Fitting a helical minibinder to a halobacterial alpha/beta hydrolase

This site on an alpha/beta hydrolase from Halobacteria mixes prolines and aromatic rings, which offer nonpolar surface, with charged side chains and backbone groups that are well served by water. A binder has to cover the first kind without stranding the second. Every structure and every effect on binding here is a computed estimate, and none has been measured.

The target sequence is: MVTTRSVDGTGIAYERHGDGQPLICLHGGMAPRQYWQPVRPYFDEYGVVVPQRPGFGTCLEDPAAIGADEVLNREVRYVRTLADAVDGDPILFGHSYGALTAIEAATGTAVDAVLAYEPAVLPDGYRTEADLADRMATLVDDGERREAVKRYVEQVLHPDGIDDLDTWLAEWPVWPDCVDLAEEVVRMNRAVERYRLPAGLDVEAPVLVMTGTNGPDFLRESAREVHEALPHSRLVEFDGVSHSGPGEAPERVSEEVRSFLRT

The starting binder, 81 residues long, is: MEELFEELEERLEELKEENPELFEKMKDFIESFWYHLHMSGLSPEEFIEWLKNFFEKMFPDPDESVYEILELLIRIFEAEN

Backbone model:
Amino acid sequence: MVTTRSVDGTGIAYERHGDGQPLICLHGGMAPRQYWQPVRPYFDEYGVVVPQRPGFGTCLEDPAAIGADEVLNREVRYVRTLADAVDGDPILFGHSYGALTAIEAATGTAVDAVLAYEPAVLPDGYRTEADLADRMATLVDDGERREAVKRYVEQVLHPDGIDDLDTWLAEWPVWPDCVDLAEEVVRMNRAVERYRLPAGLDVEAPVLVMTGTNGPDFLRESAREVHEALPHSRLVEFDGVSHSGPGEAPERVSEEVRSFLRT
Amino acid sequence: MEELFEELEERLEELKEENPELFEKMKDFIESFWYHLHMSGLSPEEFIEWLKNFFEKMFPDPDESVYEILELLIRIFEAEN
């Protein structure tokens, strides 16, 4: 276990597995760090870096103190601090919100490559429903934190519907502990809703953008739009793979990643 | 079901005493198994195949004690699905 600190004093703890070139793995908002375990064995030639905390940083005693405009900037600084703390020329491997922060951290910063699985960017055609953060915030303000998390799960994880949400939640290993993160999830979703993908992203590093055909339509479209905005990128679609793709199909994902990194 | 979890705990305690480094690796495997059990879009047969491939990658030369833990996890999964 190694620890470093961000400019704002936020503690950044991470584990490094292996001695090779740093491969920094950034999970999404609700996923635990164990999300990356199925992926790690396919990258044993790298120094796989897995932060102990998600891209949210630490919980704050006053969650309302961080405005939505600053949330993404704080997450980007977290990633850049971690990249500076590891020796070598890091590669960023992000999933969902972690993919968005990885791409943004790479703007104007020297990394060797970015690997982005379904970045959390709302395409223009999906913004008429971009009120999840406000609906969650209202519920949190009313003391209904469990209900706020349920709305997130319904809209983000099950956009085509779910017959028995309570049964699904009871078997979800982060539930109900994730309810303690409801304010951070509100801030994350508000940051995603406010984020506007620039017409051109200033990322000099090569970027591999990845998506699966068995996930939400808006995330597949997000991957296409991000790819179009990048100067040096490749887009890969994995047939039959969901939003959980790196963990669900690690062999297929790692084969494409290794092929990309060798070119 | 309760008996399967008790057997799992016994095998994990034995492993912890005999090989603490391998125990920590097994603990990471089990935690990831639980998370992905719920999040995957895989059929029950596809999930077992995924789990076996994940196991082989994490434990390239497993002994009998490690195989017994895998078999217990599969039996727990089958009892719930």

Each design makes one or more swaps in the best binder so far, which I call the reference. The first reference is the starting binder, which has no dependable placement on the target.

We begin with K57H, in the binder's third helix, where Lys57 has no contacts we can assign. With K57H, the predicted complex seems more loosely bound. The variant has no reliable pose either, so the structure offers no explanation, and we keep the lysine.

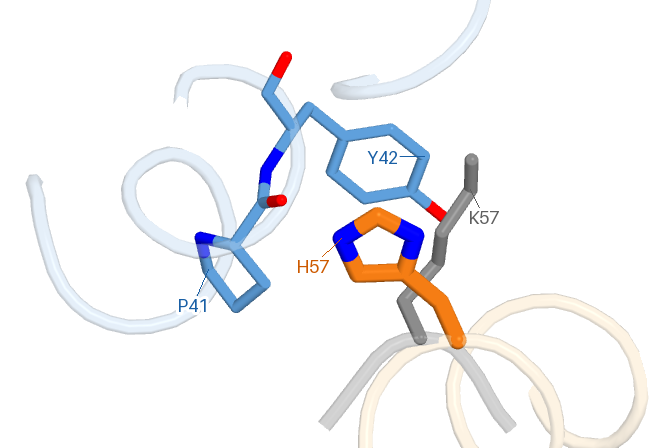
K57H near the target's Pro41 and Tyr42, with the old side chain in gray, the new one in orange and target residues in blue. In every panel, a dashed line is a polar contact in that particular model; the discussion ignores those that don't recur across predictions.

G41S changes a glycine in the loop after the binder's second helix, again with no known contacts. Its predicted effect is a large improvement. The binder now settles into a definite position, with Ser41 hydrogen bonding to the target's Glu248 through both backbone and side chain. An amide NH and a hydroxyl are good partners for a carboxylate, and serine may also stiffen the loop. This becomes the reference.

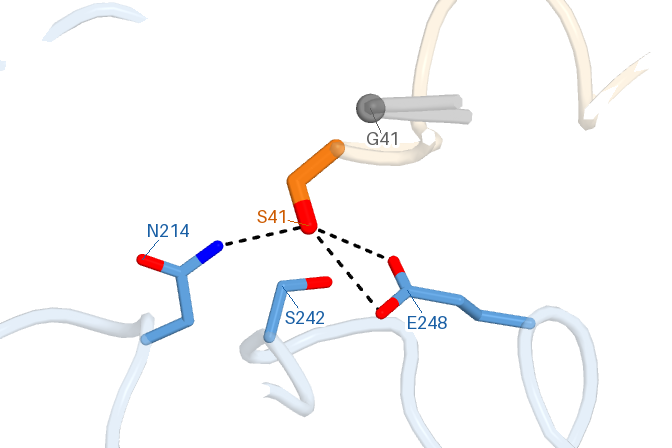
G41S with the target's Asn214, Ser242 and Glu248.

H38S/F54A alters two helices at once. The binder's His38, in the second helix, lies against the target's Trp168, Glu171 and Trp172, while its Phe54, in the third, rests on the target's Gln37 and Pro38. The variant looks like a far worse binder than the reference in the prediction, and its placement becomes uncertain. Both swaps trade a ring for a small side chain and probably leave gaps, but we cannot divide the blame.

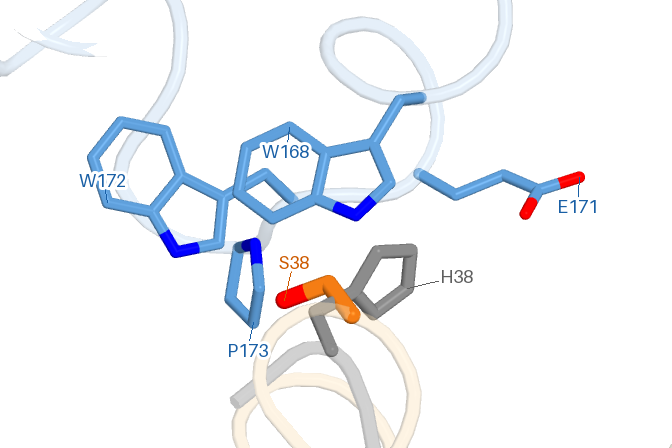
H38S laid onto the reference pose, with the target's Trp168, Glu171, Trp172 and Pro173.

F5K puts a charge in the binder's first helix, where Phe5 makes no lasting contact with the target. Set against the reference, it is predicted to be an equivalent binder. Lys5 also stays clear of the target, which presumably explains the indifference. Elsewhere, the binder's His38 gains a hydrogen bond to the backbone of target Trp168, and its Glu31 stops packing against target Gln34. The reference stays.

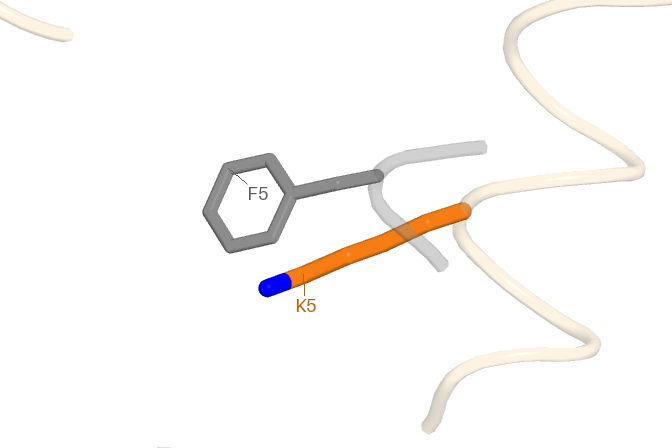
F5K, with no target residue close enough to draw.

K57L returns to the binder's Lys57, which in the present reference lies across the target's Pro41 and Tyr42. The modelled complex seems just as tightly bound. Leu57 covers the same residues, suggesting that lysine contributes its hydrocarbon stem here and that its charge matters little. The swap is not carried forward.

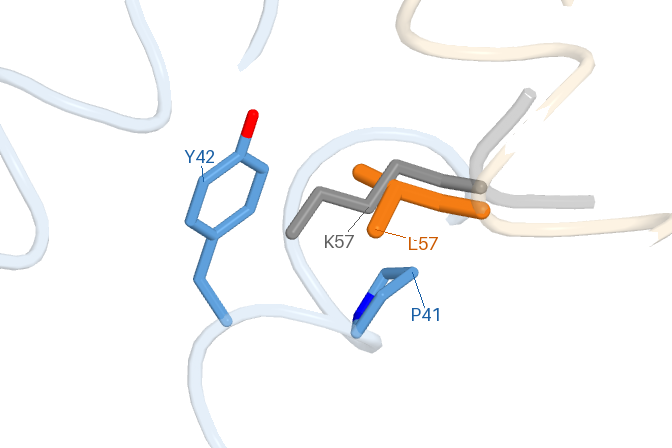
K57L with the target's Pro41 and Tyr42.

H38D replaces only the binder histidine that sits against the target's Trp168, Glu171 and Trp172. The prediction is a large impairment, and no convincing pose remains. Aspartate is short, covers tryptophan poorly and would bring a negative charge up to Glu171. A change at this position alone is evidently enough to unsettle the modelled interface.

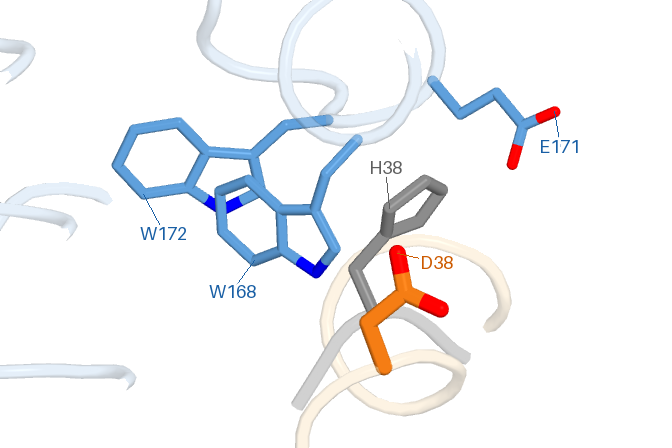
H38D with the target's Trp168, Glu171 and Trp172.

M58Y is in the binder's third helix, where Met58 only grazes the target's Gln37, Arg40 and Pro41. The variant looks like a much worse binder than the reference, by prediction, and can no longer be placed reliably. Such light contacts hardly explain that. Perhaps a rigid ring cannot fit where flexible methionine does, either against the target or within the binder.

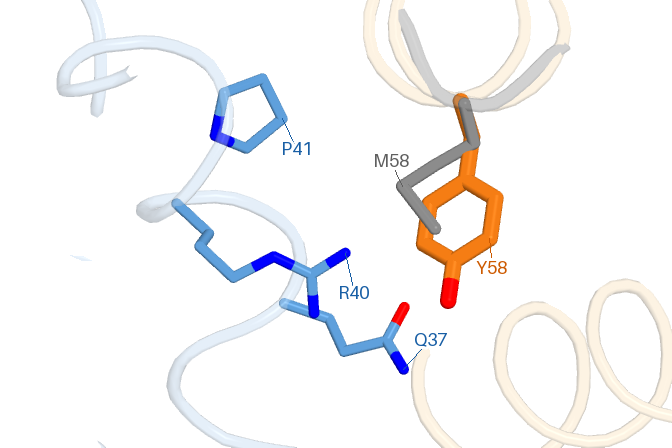
M58Y laid onto the reference pose, with the target's Gln37, Arg40 and Pro41.

H38Q puts an amide in place of the binder's imidazole beside the target's Trp168, Glu171 and Trp172. It is expected to bind about as well as the reference. Gln38 packs against the same residues and hydrogen bonds to the backbone of Trp168, while the binder's Glu31 loses its packing on target Gln34. Taken with serine and aspartate, this suggests that the position needs reach and polarity without negative charge, and that a ring is optional. We keep histidine.

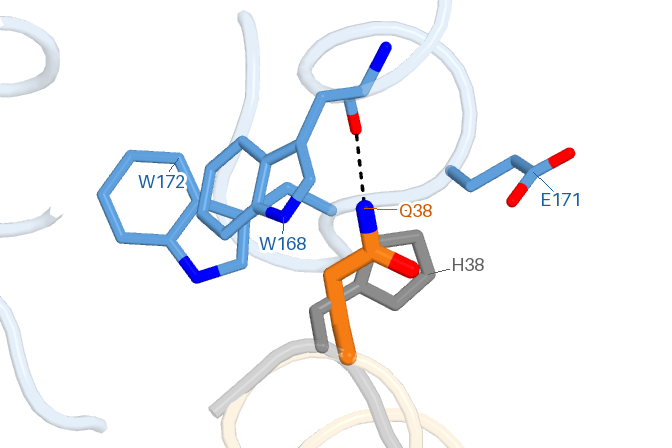
H38Q with the target's Trp168, Glu171 and Trp172.

L42E/F54N makes two nonpolar binder residues polar: Leu42, in the loop, which leans on the target's Glu248, and Phe54, over the target's Gln37 and Pro38. The predicted complex seems far more loosely bound, with no trustworthy pose. Glu42 would face another carboxylate, and asparagine would be a poor cover for proline. Either or both could be responsible.

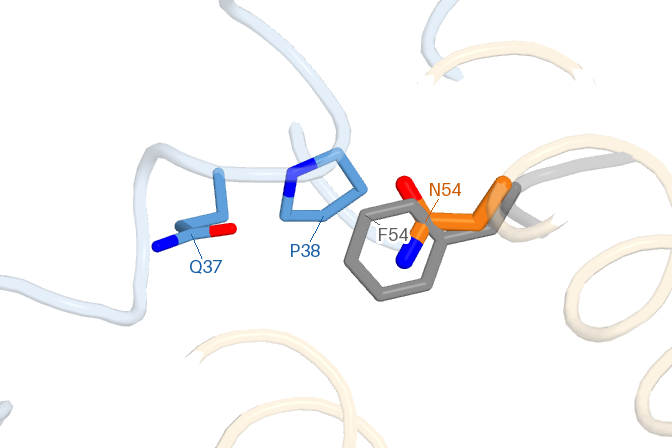
F54N laid onto the reference pose, with the target's Gln37 and Pro38.

H36M/K57L pairs the leucine already seen over the target's Pro41 and Tyr42 with a swap in the binder's second helix. There His36 hydrogen bonds to the backbone of target Tyr35 and packs against that residue, Pro38 and Gly247. In the prediction, this is a probable wash. Met36 gives up the hydrogen bond and Pro38 but touches Tyr35, Gly247 and Glu248, while Leu57 keeps the lysine's contacts. Since K57L alone was neutral, the new packing seems to offset what histidine supplied. Neither swap is kept.

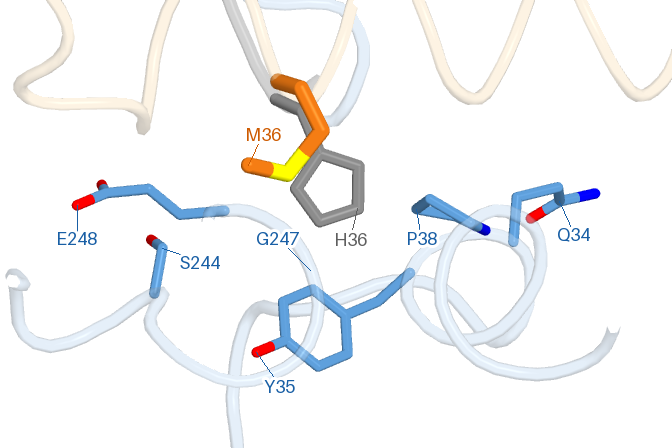
H36M with the target's Gln34, Tyr35, Pro38, Ser244, Gly247 and Glu248.

L42Y enlarges the binder's loop leucine that rests against the target's Glu248. The variant looks like a far worse binder in the model, and its position is no longer well defined. Tyrosine is bulkier and more polar at its tip, and may disturb the loop that presents Ser41 to Glu248. With the earlier glutamate variant, it suggests that a moderate aliphatic side chain suits this spot.

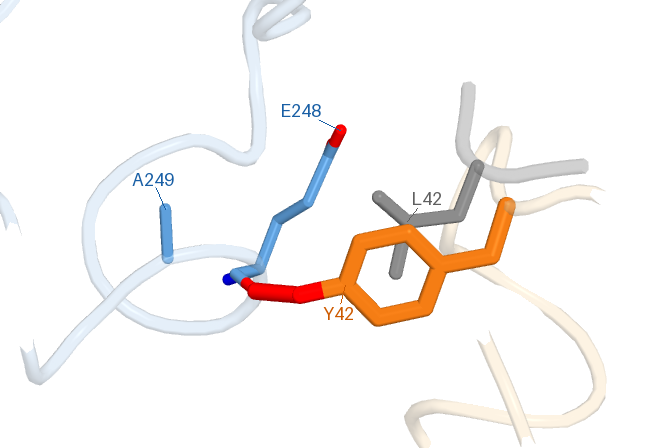
L42Y with the target's Glu248 and Ala249.

D28V changes the binder's Asp28, in the second helix, which forms a salt bridge with the target's Arg33. Set against the reference, the variant is predicted to be a much weaker binder, with no settled pose. Valine cannot pair with arginine, so the lost salt bridge is the likeliest cause, though its branched side chain also suits a helix only modestly.

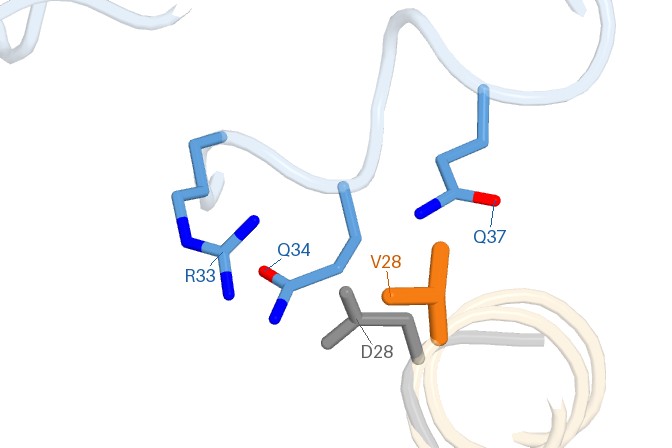
D28V laid onto the reference pose, with the target's Arg33, Gln34 and Gln37.

M39V shortens the binder's Met39, late in the second helix, which packs against the target's Leu157 and makes a backbone hydrogen bond to its Ser244. The computed complex seems just as tightly bound. Val39 keeps the hydrogen bond, which does not need a particular side chain, and packs against Ser244 instead of Leu157. The exchange appears even, and methionine stays.

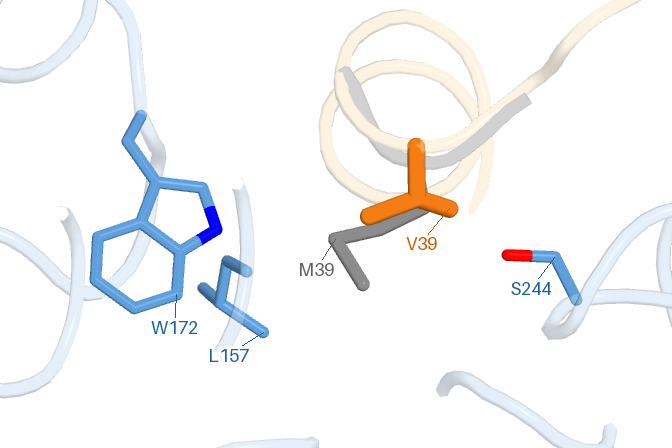
M39V with the target's Leu157, Trp172 and Ser244.

E31F/F54I changes the binder's Glu31, which hydrogen bonds to and packs against the target's Gln34, along with Phe54, over the target's Gln37 and Pro38. The prediction is an improvement. Phe31 spreads across the target's Pro32, Gln34, Pro173 and Val174, and Ile54 meets its Pro38 and Tyr42. The binder's Tyr35 gains a hydrogen bond to the backbone of target Met30 and packs against Val174, and its His38 bonds to the backbone of target Trp168. A ring plausibly suits that largely nonpolar patch better than glutamate, while isoleucine retains the hydrophobic bulk that alanine and asparagine lacked at position 54. Neither swap is tested alone, so they share the credit and both enter the reference.

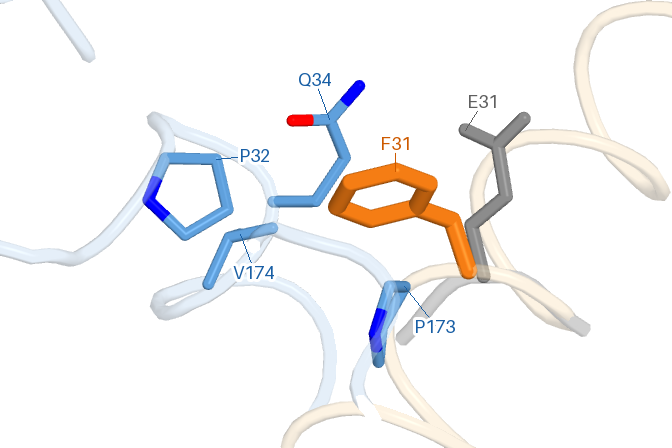
E31F with the target's Pro32, Gln34, Pro173 and Val174.

W34F trims the binder's Trp34, in the second helix, which lies against the target's Pro173. The variant is predicted to be neither better nor worse than the reference. Phe34 only brushes the proline, and the binder's Tyr35 loses its bond to target Met30, while its Met58 now packs against target Pro41. These changes may cancel, and the full indole seems dispensable. We keep tryptophan.

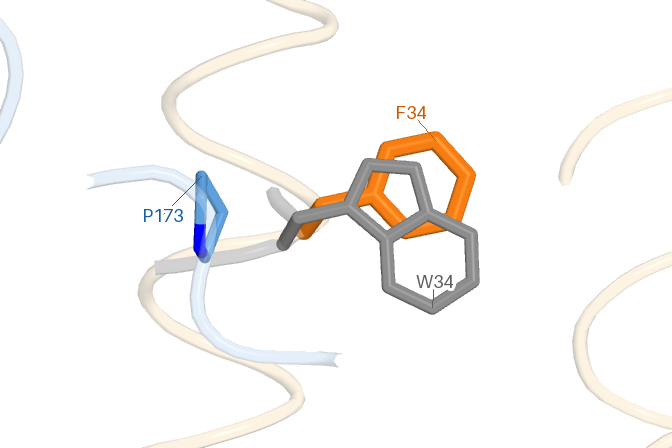
W34F with the target's Pro173.

K25E reverses a charge in the binder's second helix, where Lys25 has no persistent contact with the target. Set against the reference, it is predicted to be a stronger binder. Glu25 makes no lasting contact either, but the binder's His38 gains a backbone hydrogen bond to target His158, and its Met58 packs against target Pro41. The effect is presumably indirect, and the contacts do not say how it arises. The swap is kept.

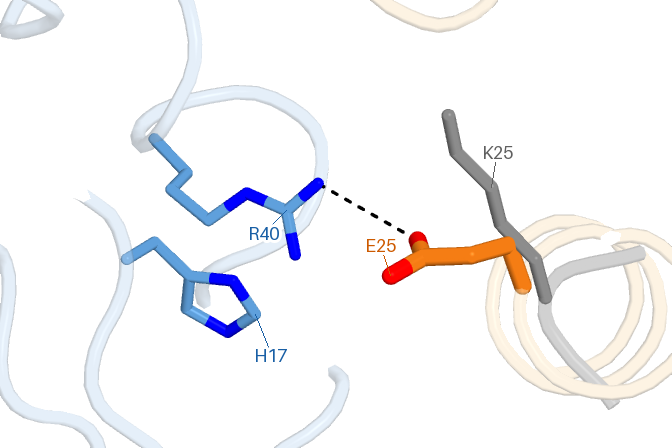
K25E with the target's His17 and Arg40.

The best design overall carries K25E/E31F/G41S/F54I. It has a well-defined modelled interface and is predicted to bind far better than the starting binder.

Its sequence is: MEELFEELEERLEELKEENPELFEEMKDFIFSFWYHLHMSSLSPEEFIEWLKNIFEKMFPDPDESVYEILELLIRIFEAEN

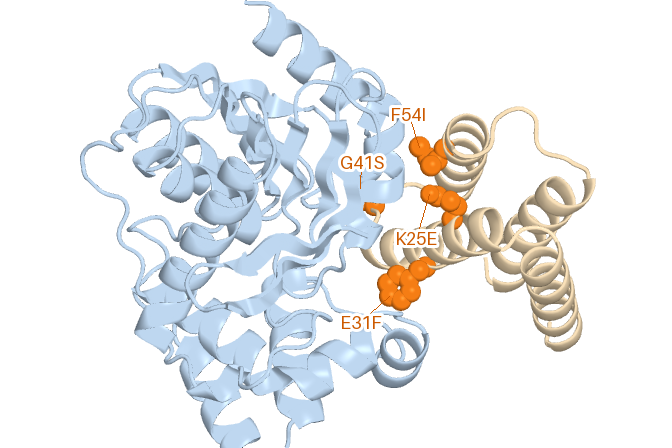
The whole final complex, with the target in pale blue, the binder in pale orange and the side chains that differ from the start as orange spheres.

The predictions favor a binder with polar anchors around a nonpolar center. They want serine at binder position 41 to hydrogen bond with the target's Glu248, leucine beside it at 42, and aspartate at 28 to pair with the target's Arg33. At binder position 38, histidine or glutamine suits the target's Trp168, Glu171 and Trp172. Between these anchors, the favored arrangement has the binder's Phe31 on the target's Pro32, Pro173 and Val174, and its Ile54 on the target's Pro38 and Tyr42. The binder's Tyr35 and Trp50 add packing and hydrogen bonds to the target's backbone, though neither was varied, and glutamate is preferred to lysine at 25 for unclear reasons.

Binder positions 34, 36, 39 and 57 appear more forgiving, accepting phenylalanine, methionine, valine and leucine respectively. The predictions argue against removing the acid at 28, putting aspartate at 38, or introducing tyrosine at 42 or 58. Less firmly, because the swaps came in pairs, they also discourage serine at 38, glutamate at 42 and a small or polar residue at 54.